# A nanobody against a bacterial short-chain dehydrogenase/reductase

An arginine projects from a helix of the target, a bacterial short-chain dehydrogenase/reductase (SDR), with two glutamates nearby and an exposed strand alongside.

Target: MTFAVVTGASSGIGYELARQLAEHGYDLLIIAEDEGIEEAAADLRRDGRNQVTAVRADLADRAGVAQAWAAVEATGRDVEVLALNAGRGIGGEFVGGTELADELNVIDVNVTSTVHLAKLALPGMVARGSGRVLFTSSIASMMPGTYQAVYNASKSFVQSFAEAVRAELKDTGVTVTALMPGPTETNFFHRAEMDDTRVGSSPKDDPAQVAEQGIRALLEGREKVNAGSLKTRAQAVASKVMPDSAKAEMHRRMAEPGSGS

Starting nanobody: EVQLVESGGGVVQPGGSLRLSCAASGFEEVVHRMYWYRQAAGIERELIASISLDMITNYVDSVKGRFTISRDNSENTMYLQMNSLRAEDTGLYYCTAEFVSKLPGVSIFEDYWGQGTLVTVSS

Predicted starting complex, target first:
Amino acid sequence: MTFAVVTGASSGIGYELARQLAEHGYDLLIIAEDEGIEEAAADLRRDGRNQVTAVRADLADRAGVAQAWAAVEATGRDVEVLALNAGRGIGGEFVGGTELADELNVIDVNVTSTVHLAKLALPGMVARGSGRVLFTSSIASMMPGTYQAVYNASKSFVQSFAEAVRAELKDTGVTVTALMPGPTETNFFHRAEMDDTRVGSSPKDDPAQVAEQGIRALLEGREKVNAGSLKTRAQAVASKVMPDSAKAEMHRRMAEPGSGS
Amino acid sequence: EVQLVESGGGVVQPGGSLRLSCAASGFEEVVHRMYWYRQAAGIERELIASISLDMITNYVDSVKGRFTISRDNSENTMYLQMNSLRAEDTGLYYCTAEFVSKLPGVSIFEDYWGQGTLVTVSS
């Protein structure tokens, strides 16, 4: 039985990534900070076909990241799939609408924990000549994030990092895939305090579909995938040809507090 | 090392009763949730009942009213009282337990499985 590690797996895209990897015959170690990780593990064990270890850890805390990885090492299993999906967002006016600690927490989870876990995992994969790493990026990585400046920048970081690491790992037998979802039906917008925005209140993509497209791309060894509906994928293509100022204005209209009322 | 040992399986006539036990040993931490699974020939394993540390129980519809799960936290032993047994209850019954290990800033939840105990319901 092959072994997969999924971060941010208590709900949403992360849960669906874990569930669908289990369907592909992977045993799992799943990681999240919230109590929901325990319920997610119980759900994933329901048919008794897969071993599932749940790790509750705060990935904004470097000691928490180190201890979560120590739990991975304690299994004695070779990690064949690593899905670095944990992420957070926050919406609001940067200057006066958000708290500094919350903005820095976005960086700690989305950027720092991603780099940290990749640095711990990749040497073993390269030494074995086998491994697949999925980074959950976003179509937001391509856009200046008016009213989500740190979040969009964090996803730009993750996207650029994934592409660079993939290039370095050419010819090693290790592949890297960037999953680039659009707005998806999850708790993300509620936790980001964006329920009153146009993007937070608008129809969203199905996390099961997003995860299915991501896993297909991952198992095929593809560089990236814009995941979700045809509308989301078309928007991603169109945004590649827009100047940054137009992208920033478009994002402002979608994410401004109160824009969904 | 953690061990789960099932007992109490056997052969019984339809309408009869059996009481299964699962004893957990070899651990330093608290056993959190405990489960009974069963596997009939040619069928995938299925969860049939669970019980939390706080005695909250769940059952699948096919056993509700006939099976009762209970646990003794001082002995880390779980029981399944099976009444009004039917031919379709025949199978290998597995005990599983979730283990919680706590480290600074991290909680780890692992599952362990017993070897199973055979229940045969036949006339």
């Amino acid at each position: 039985m092959t072994f997969a590690v999924v971060t941010g797996a208590s709900s949403g895209i992360g849960y669906e990534l874990a569930r669908q990897l289990a369907e592909h015959g992977y045993d799992l170690l799943i990681i999240a900070e919230d109590e929901g990780i325990e319920e997610a593990a119980a759900d994933l064990r329901r048919d008794g076909r897969n071993q599932v270890t749940a790790v509750r850890a705060d990935l904004a805390d470097r000691a928490g990241v180190a201890q979560a990885w120590a739990a991975v090492e304690a299994t004695g299993r070779d990690v064949e799939v690593l899905a670095l999906n944990a992420g957070r967002g926050i919406g609001g006016e940067f200057v006066g609408g958000t708290e500094l600690a919350d903005e820095l927490n976005v960086i700690d989870v989305n950027v720092t924990s991603t780099v940290h876990l990749a640095k711990l995992a990749l040497p073993g994969m390269v030494a074995r000549g086998s491994g697949r790493v999925l980074f959950t990026s976003s179509i937001a990585s391509m856009m200046p994030g008016t009213y989500q400046a740190v979040y969009n920048a964090s996803k730009s970081f993750v996207q650029s990092f994934a592409e660079a690491v993939r290039a370095e790992l050419k010819d090693t037998g290790v592949t890297v895939t960037a999953l680039m979802p659009g707005p998806t039906e999850t708790n993300f917008f509620h936790r980001a305090e964006m329920d009153d925005t146009r993007v937070g209140s608008s129809p969203k993509d199905d996390p099961a579909q997003v995860a299915e497209q991501g896993i297909r791309a991952l198992l095929e060894g593809r560089e990236k995938v814009n995941a979700g509906s045809l509308k989301t994928r078309a928007q991603a293509v169109a945004s590649k040809v827009m100047p940054d100022s137009a992208k920033a204005e478009m994002h402002r209209r979608m994410a401004e507090p109160g824009s969904g009322s | 090392e953690v061990q789960l040992v099932e007992s109490g399986g056997g052969v019984v006539q339809p309408g009869g009763s059996l009481r299964l036990s699962c004893a957990a040993s070899g651990f330093e931490e608290v056993v959190h949730r405990m489960y009974w699974y069963r596997q009939a020939a040619g069928i995938e394993r299925e969860l049939i009942a669970s019980i939390s540390l706080d005695m909250i129980t769940n059952y699948v519809d096919s056993v509700k009213g006939r099976f009762t799960i209970s646990r003794d936290n001082s002995e880390n032993t779980m029981y399944l009282q099976m009444n009004s047994l039917r031919a379709e209850d025949t199978g290998l019954y597995y005990c599983t337990a979730e283990f919680v290990s706590k480290l600074p800033g991290v909680s780890i939840f692992e599952d362990y499985w017993g070897q199973g105990t055979l229940v045969t319901v036949s006339s």

That arginine, target R45, forms salt bridges with binder E98 and D111 in CDR3, a loop that also pairs with the strand. Numbering is sequential along each chain, and substitutions always refer to the binder. All structures and binding effects here are computed, and none has been tested experimentally.

## CDR3 along the target strand

Q: Binder L103 grazes target Q67, I108 rests on target V55 and A71, and F109 lies against target E38 and A54. What does L103F/I108Y/F109S do?

A: Predicted affinity decreases, and no reliable pose emerges. Losing the ring at 109 or crowding 108 could be responsible.

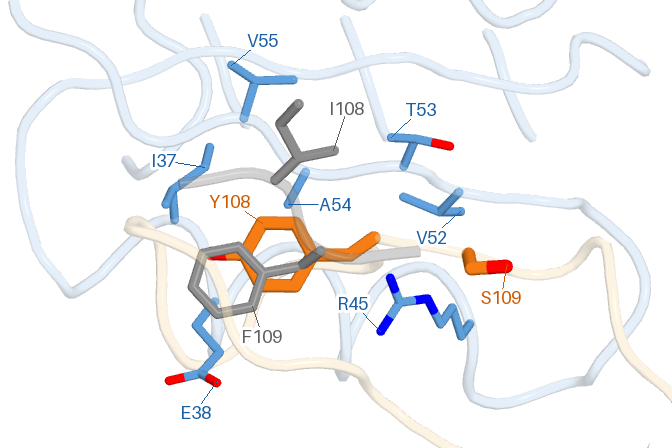
I108Y/F109S overlaid on the earlier pose near target E38, A54 and V55, with old side chains gray, new ones orange and target residues blue. Here and below, any dashes link polar atoms that lie close in one sampled model; some don't hold up in repeat predictions, and the text doesn't count them.

Q: Binder H32 hydrogen-bonds to target E38, which F109 also touches, while D111 pairs with target R45. How does H32S/F109Y/D111R fare?

A: It comes out behind in the prediction, with its placement uncertain. The new arginine may repel target R45.

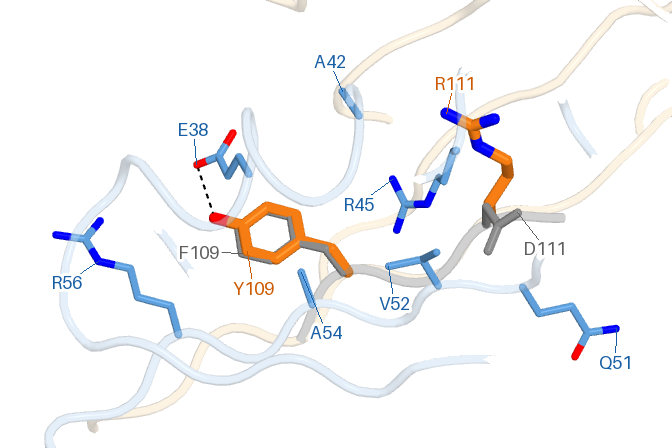
F109Y/D111R near target E38, R45 and A54.

Q: Binder P104 skims target Q67, I108 contacts target V55 and A71, and E110 brushes target R45 and T53. What follows from P104G/I108V/E110I?

A: The predicted effect is negative. No dependable pose explains it, though exchanging proline for glycine may loosen the loop.

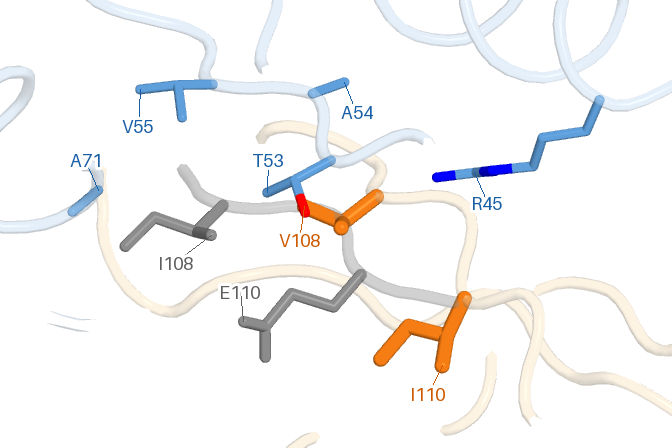
I108V/E110I overlaid on the earlier pose near target T53, V55 and A71.

Q: Binder L103 lightly touches target Q67, as G105 does target R56, A57 and D58. What about L103S/G105K?

A: The pair is predicted to be damaging. The pose is unresolved, but lysine might suit this bend less well than glycine.

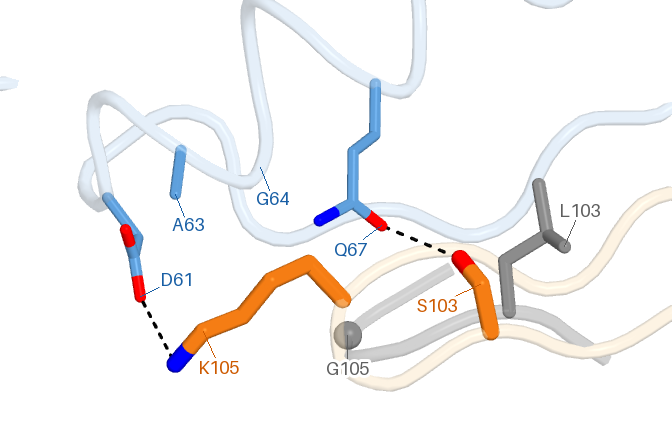
L103S/G105K near target D61, A63 and Q67.

Q: Binder S107 and F109 make backbone hydrogen bonds with target R56 and A54, respectively. How does S107F/F109H compare?

A: Predicted affinity decreases, without a trustworthy pose. Histidine may be too polar to replace phenylalanine, although S107F could contribute.

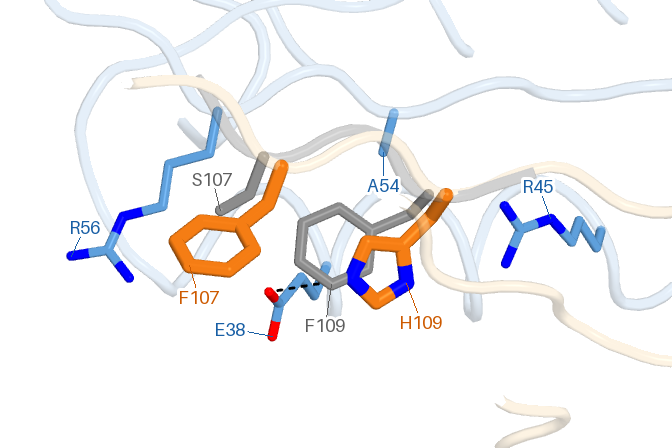
S107F/F109H near target E38, A54 and R56.

Q: Binder Y35 grazes target A42, and D111 bonds to target R45 and the target V52 backbone. What does Y35R/D111L do?

A: Its predicted effect is negative, and its geometry is uncertain. Adding positive charge while removing an acid may be unfavorable near target R45.

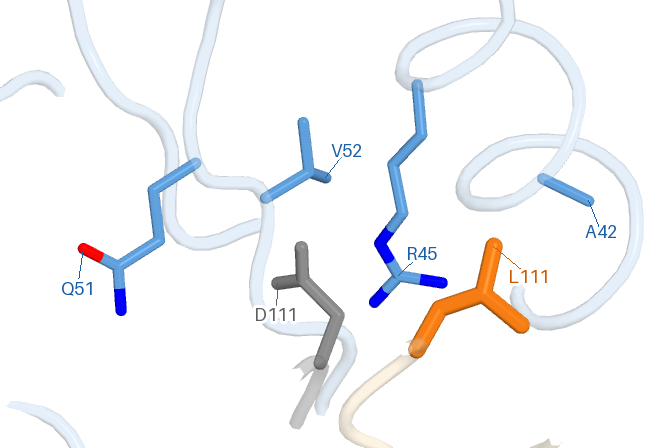
D111L near target R45, Q51 and V52.

Q: Binder S107 pairs with target R56, and the F109 ring covers target E38 and A54. How does S107Y/F109L fare?

A: This candidate falls behind in the prediction and cannot be placed reliably. Position 109 may prefer a broad ring, but neither substitution is isolated.

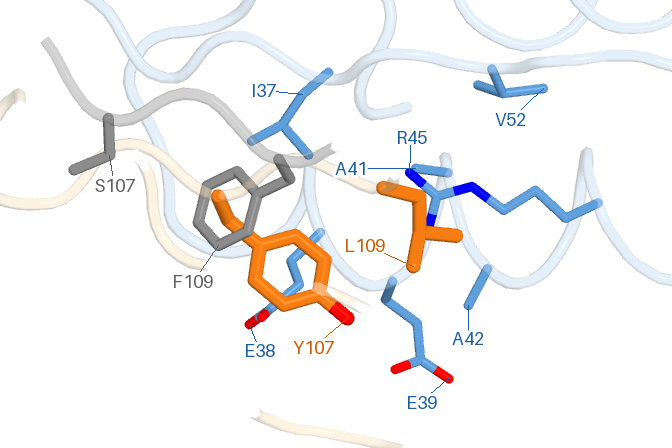
S107Y/F109L overlaid on the earlier pose near target I37, E38 and R45.

Q: Binder F109 sits on target E38 and A54, while E110 just reaches target R45 and T53. What about F109H/E110M?

A: It is predicted to be damaging, so the starting design remains the incumbent. The pose is unclear, though another setback with histidine suggests that it suits 109 poorly.

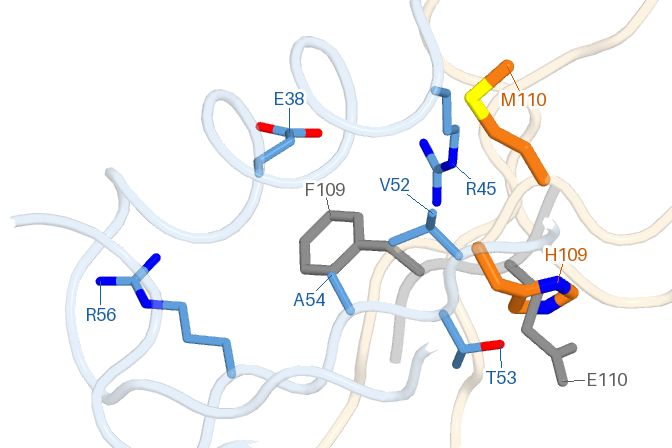
F109H/E110M overlaid on the earlier pose near target R45, T53 and A54.

## Around target V55 and R45

Q: Binder V106 touches target Q67, and D111 bonds to target R45 and the target V52 backbone. What does V106I/D111A do?

A: Predicted affinity increases, making this the incumbent. I106 reaches target V55 and A57 as well as Q67, while A111 still touches target R45 without the polar bonds. Binder Y35 gains contact with target A42, and binder Y37 shifts toward target R46. Added nonpolar contact plausibly outweighs the lost salt bridge.

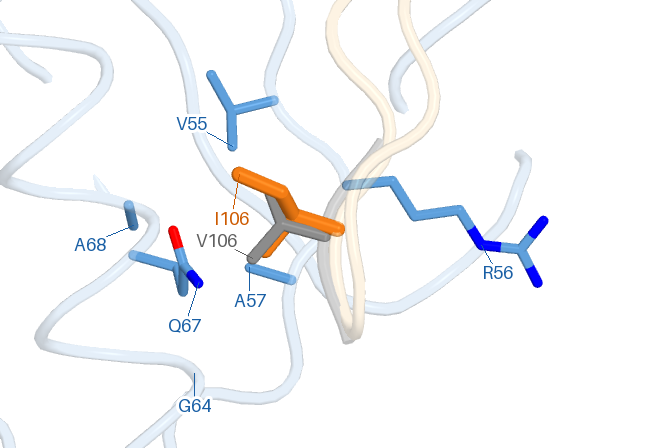
V106I near target V55, A57 and Q67.

Q: Binder E98 pairs with target R45 beside the like-charged target E38, and I106 covers target V55, A57 and Q67. How does E98Y/I106M compare?

A: The predicted effect is strongly negative, with no credible pose. Losing the remaining salt bridge to target R45 is a likely cause, though methionine may also fit poorly.

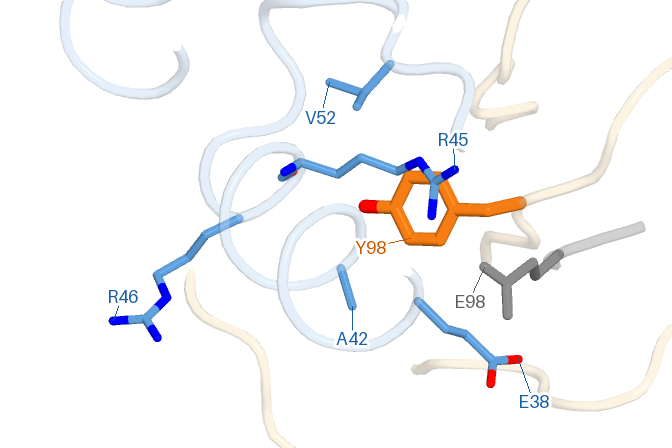
E98Y overlaid on the earlier pose near target E38, A42 and R45.

Q: Binder S107 bonds to the target R56 backbone, and I108 rests on target V55 and A71. What follows from S107I/I108V?

A: The candidate comes out ahead in the prediction and becomes the incumbent. I107 keeps the backbone bond and lies against target R56, while V108 makes only light contacts. Binder Y37 gains hydrogen bonds to the backbone of target R45 and R46. Isoleucine favors extended strands, which may steady the pairing.

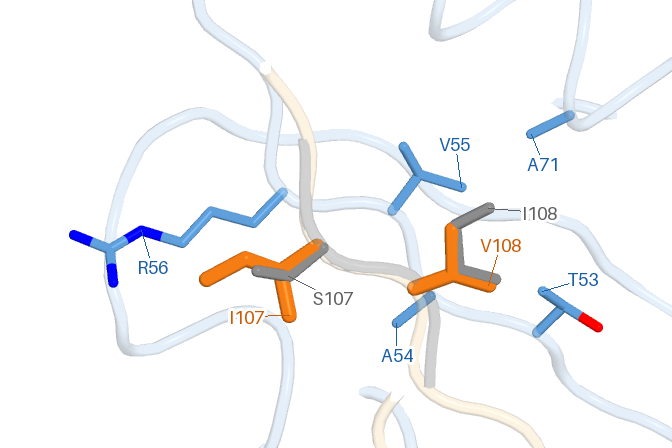
S107I/I108V near target V55, R56 and A71.

Q: Binder G105 brushes target R56 and Q67, and A111 touches target R45. What about G105T/A111L?

A: The pair is predicted to be tolerated, with little change, and is not kept. T105 hydrogen-bonds to target A63 and Q67, and the L111 backbone to target Q51. Binder Y37 loses its hold on target R46, perhaps offsetting those gains.

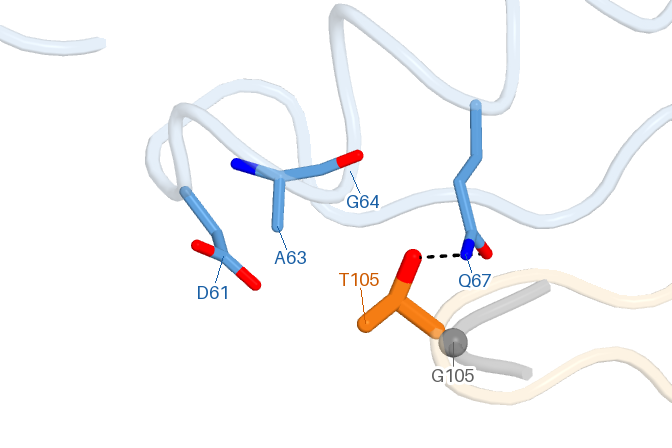
G105T near target A63, G64 and Q67.

## The helices flanking the strand

Q: Binder E29 and F99 have no lasting target contact, while F109 meets target E38 and A54. How does E29G/F99I/F109Y fare?

A: It is predicted to be advantageous and becomes the incumbent. Y109 retains its backbone bonds and also reaches target I37, while the binder's own R45 bonds to the target G48 backbone. The longer side chain may help, though the other substitutions could act through loop shape.

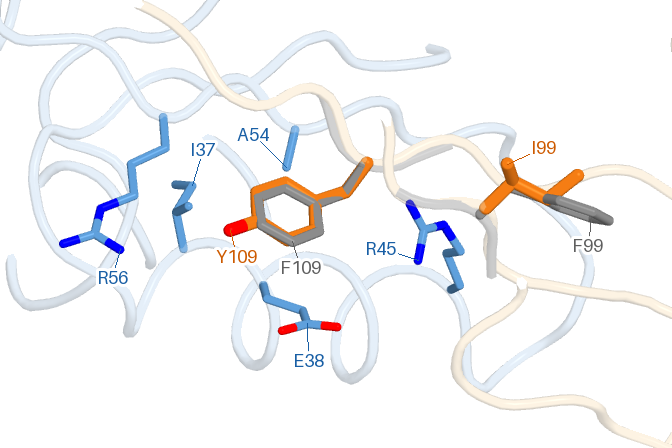
F99I/F109Y with target I37, E38 and A54.

Q: Binder H32, R33 and E98 bond to target E38, E39 and R45, respectively. What does H32K/R33H/E98W do?

A: Predicted affinity decreases sharply. K32 gains a salt bridge to target E38, but H33 loses target E39, and W98 lies against the helix without balancing the charge of target R45. The new contacts apparently cannot replace the original charge pairs.

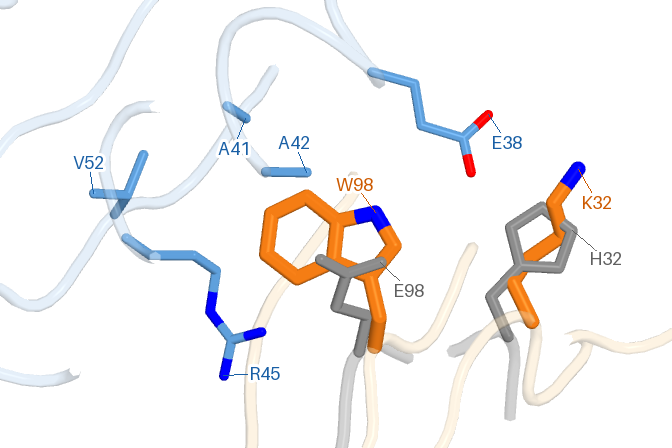
H32K/E98W near target E38, A41 and R45.

Q: Binder G105 skims target R56 and Q67, as E110 does target R45 and T53. How does G105T/E110T compare?

A: It comes out behind in the prediction. T105 bonds to target Q67, but binder P104 loses its bond there and Y109 leaves target I37. T110 remains peripheral. A small loop shift or the lost negative charge could be responsible.

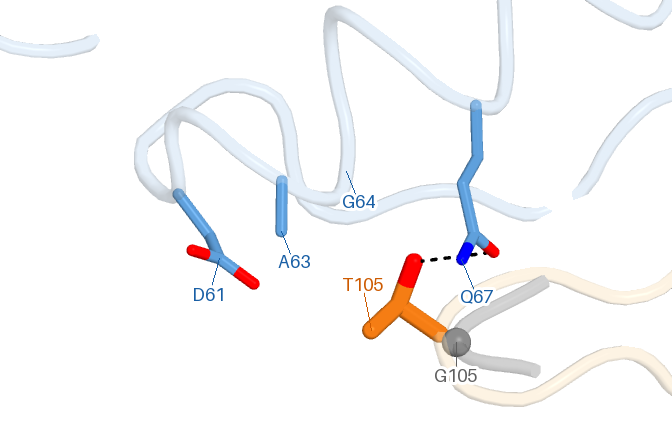
G105T near target D61, G64 and Q67.

Q: Binder G105 grazes target R56 and Q67, I107 lies along target R56, and Y109 meets target I37, E38 and A54. What about G105I/I107L/Y109F?

A: The combination is predicted to be highly damaging. I105 contacts target A63, G64 and Q67, and L107 keeps target R56, but F109 loses target I37 and binder P104 loses its hydrogen bond. These modest changes do not explain so large a drop.

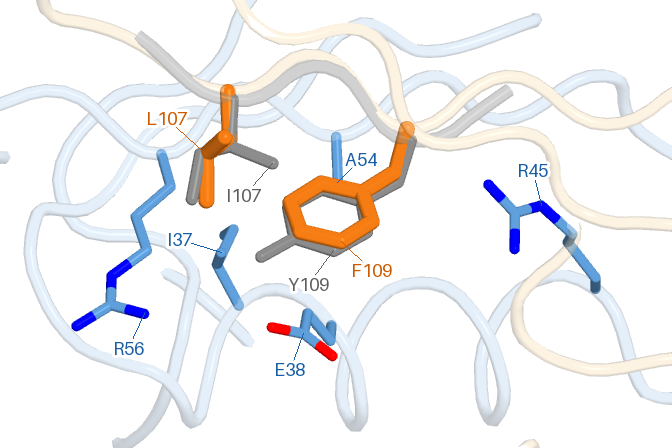
I107L/Y109F near target I37, A54 and R56.

Q: Binder E98 forms a salt bridge with target R45, which A111 also touches. What follows from E98I/A111F?

A: Predicted affinity decreases greatly. F111 touches target R45 and bonds through its backbone to target Q51, but I98 hardly reaches the helix. Binder H32 and R33 lose their bonds to target E38 and E39, suggesting that E98 supports a wider polar network.

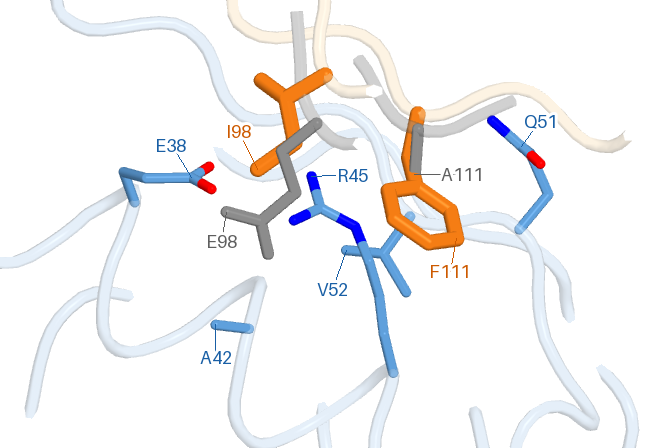
E98I/A111F near target E38, R45 and Q51.

## What the target wants

The best design carries E29G/F99I/V106I/S107I/I108V/F109Y/D111A. It comes out far ahead of the start in the prediction, with a confidently modeled interface.

Final nanobody: EVQLVESGGGVVQPGGSLRLSCAASGFEGVVHRMYWYRQAAGIERELIASISLDMITNYVDSVKGRFTISRDNSENTMYLQMNSLRAEDTGLYYCTAEIVSKLPGIIVYEAYWGQGTLVTVSS

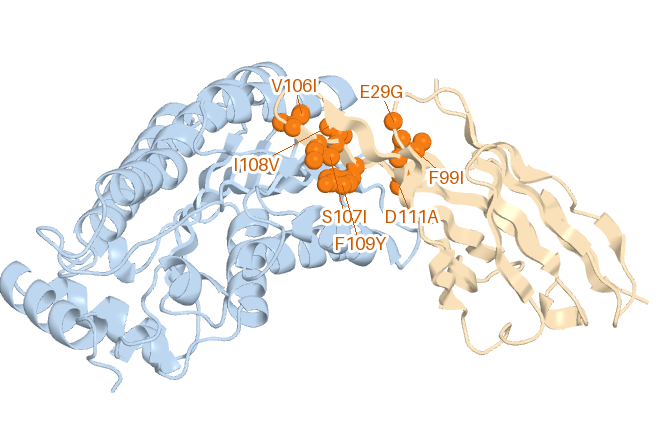
The final complex, with the target pale blue, the binder pale orange and side chains that differ from the start as orange spheres.

The predictions favor a CDR3 whose backbone pairs with target A54 and R56, with branched nonpolar side chains at binder 106 to 108 and tyrosine at 109. On the helix, they favor binder E98 opposite target R45, and binder H32 and R33 opposite target E38 and E39. Binder Y37 and W113 cover target G48, and alanine suffices at binder 111.

They disfavor replacing binder E98 with hydrophobic residues, or putting serine, histidine or leucine at 109. Candidates that enlarge binder G105 bring no predicted gain, even when they add contacts. Because every candidate combines substitutions, these preferences for individual positions remain inferences.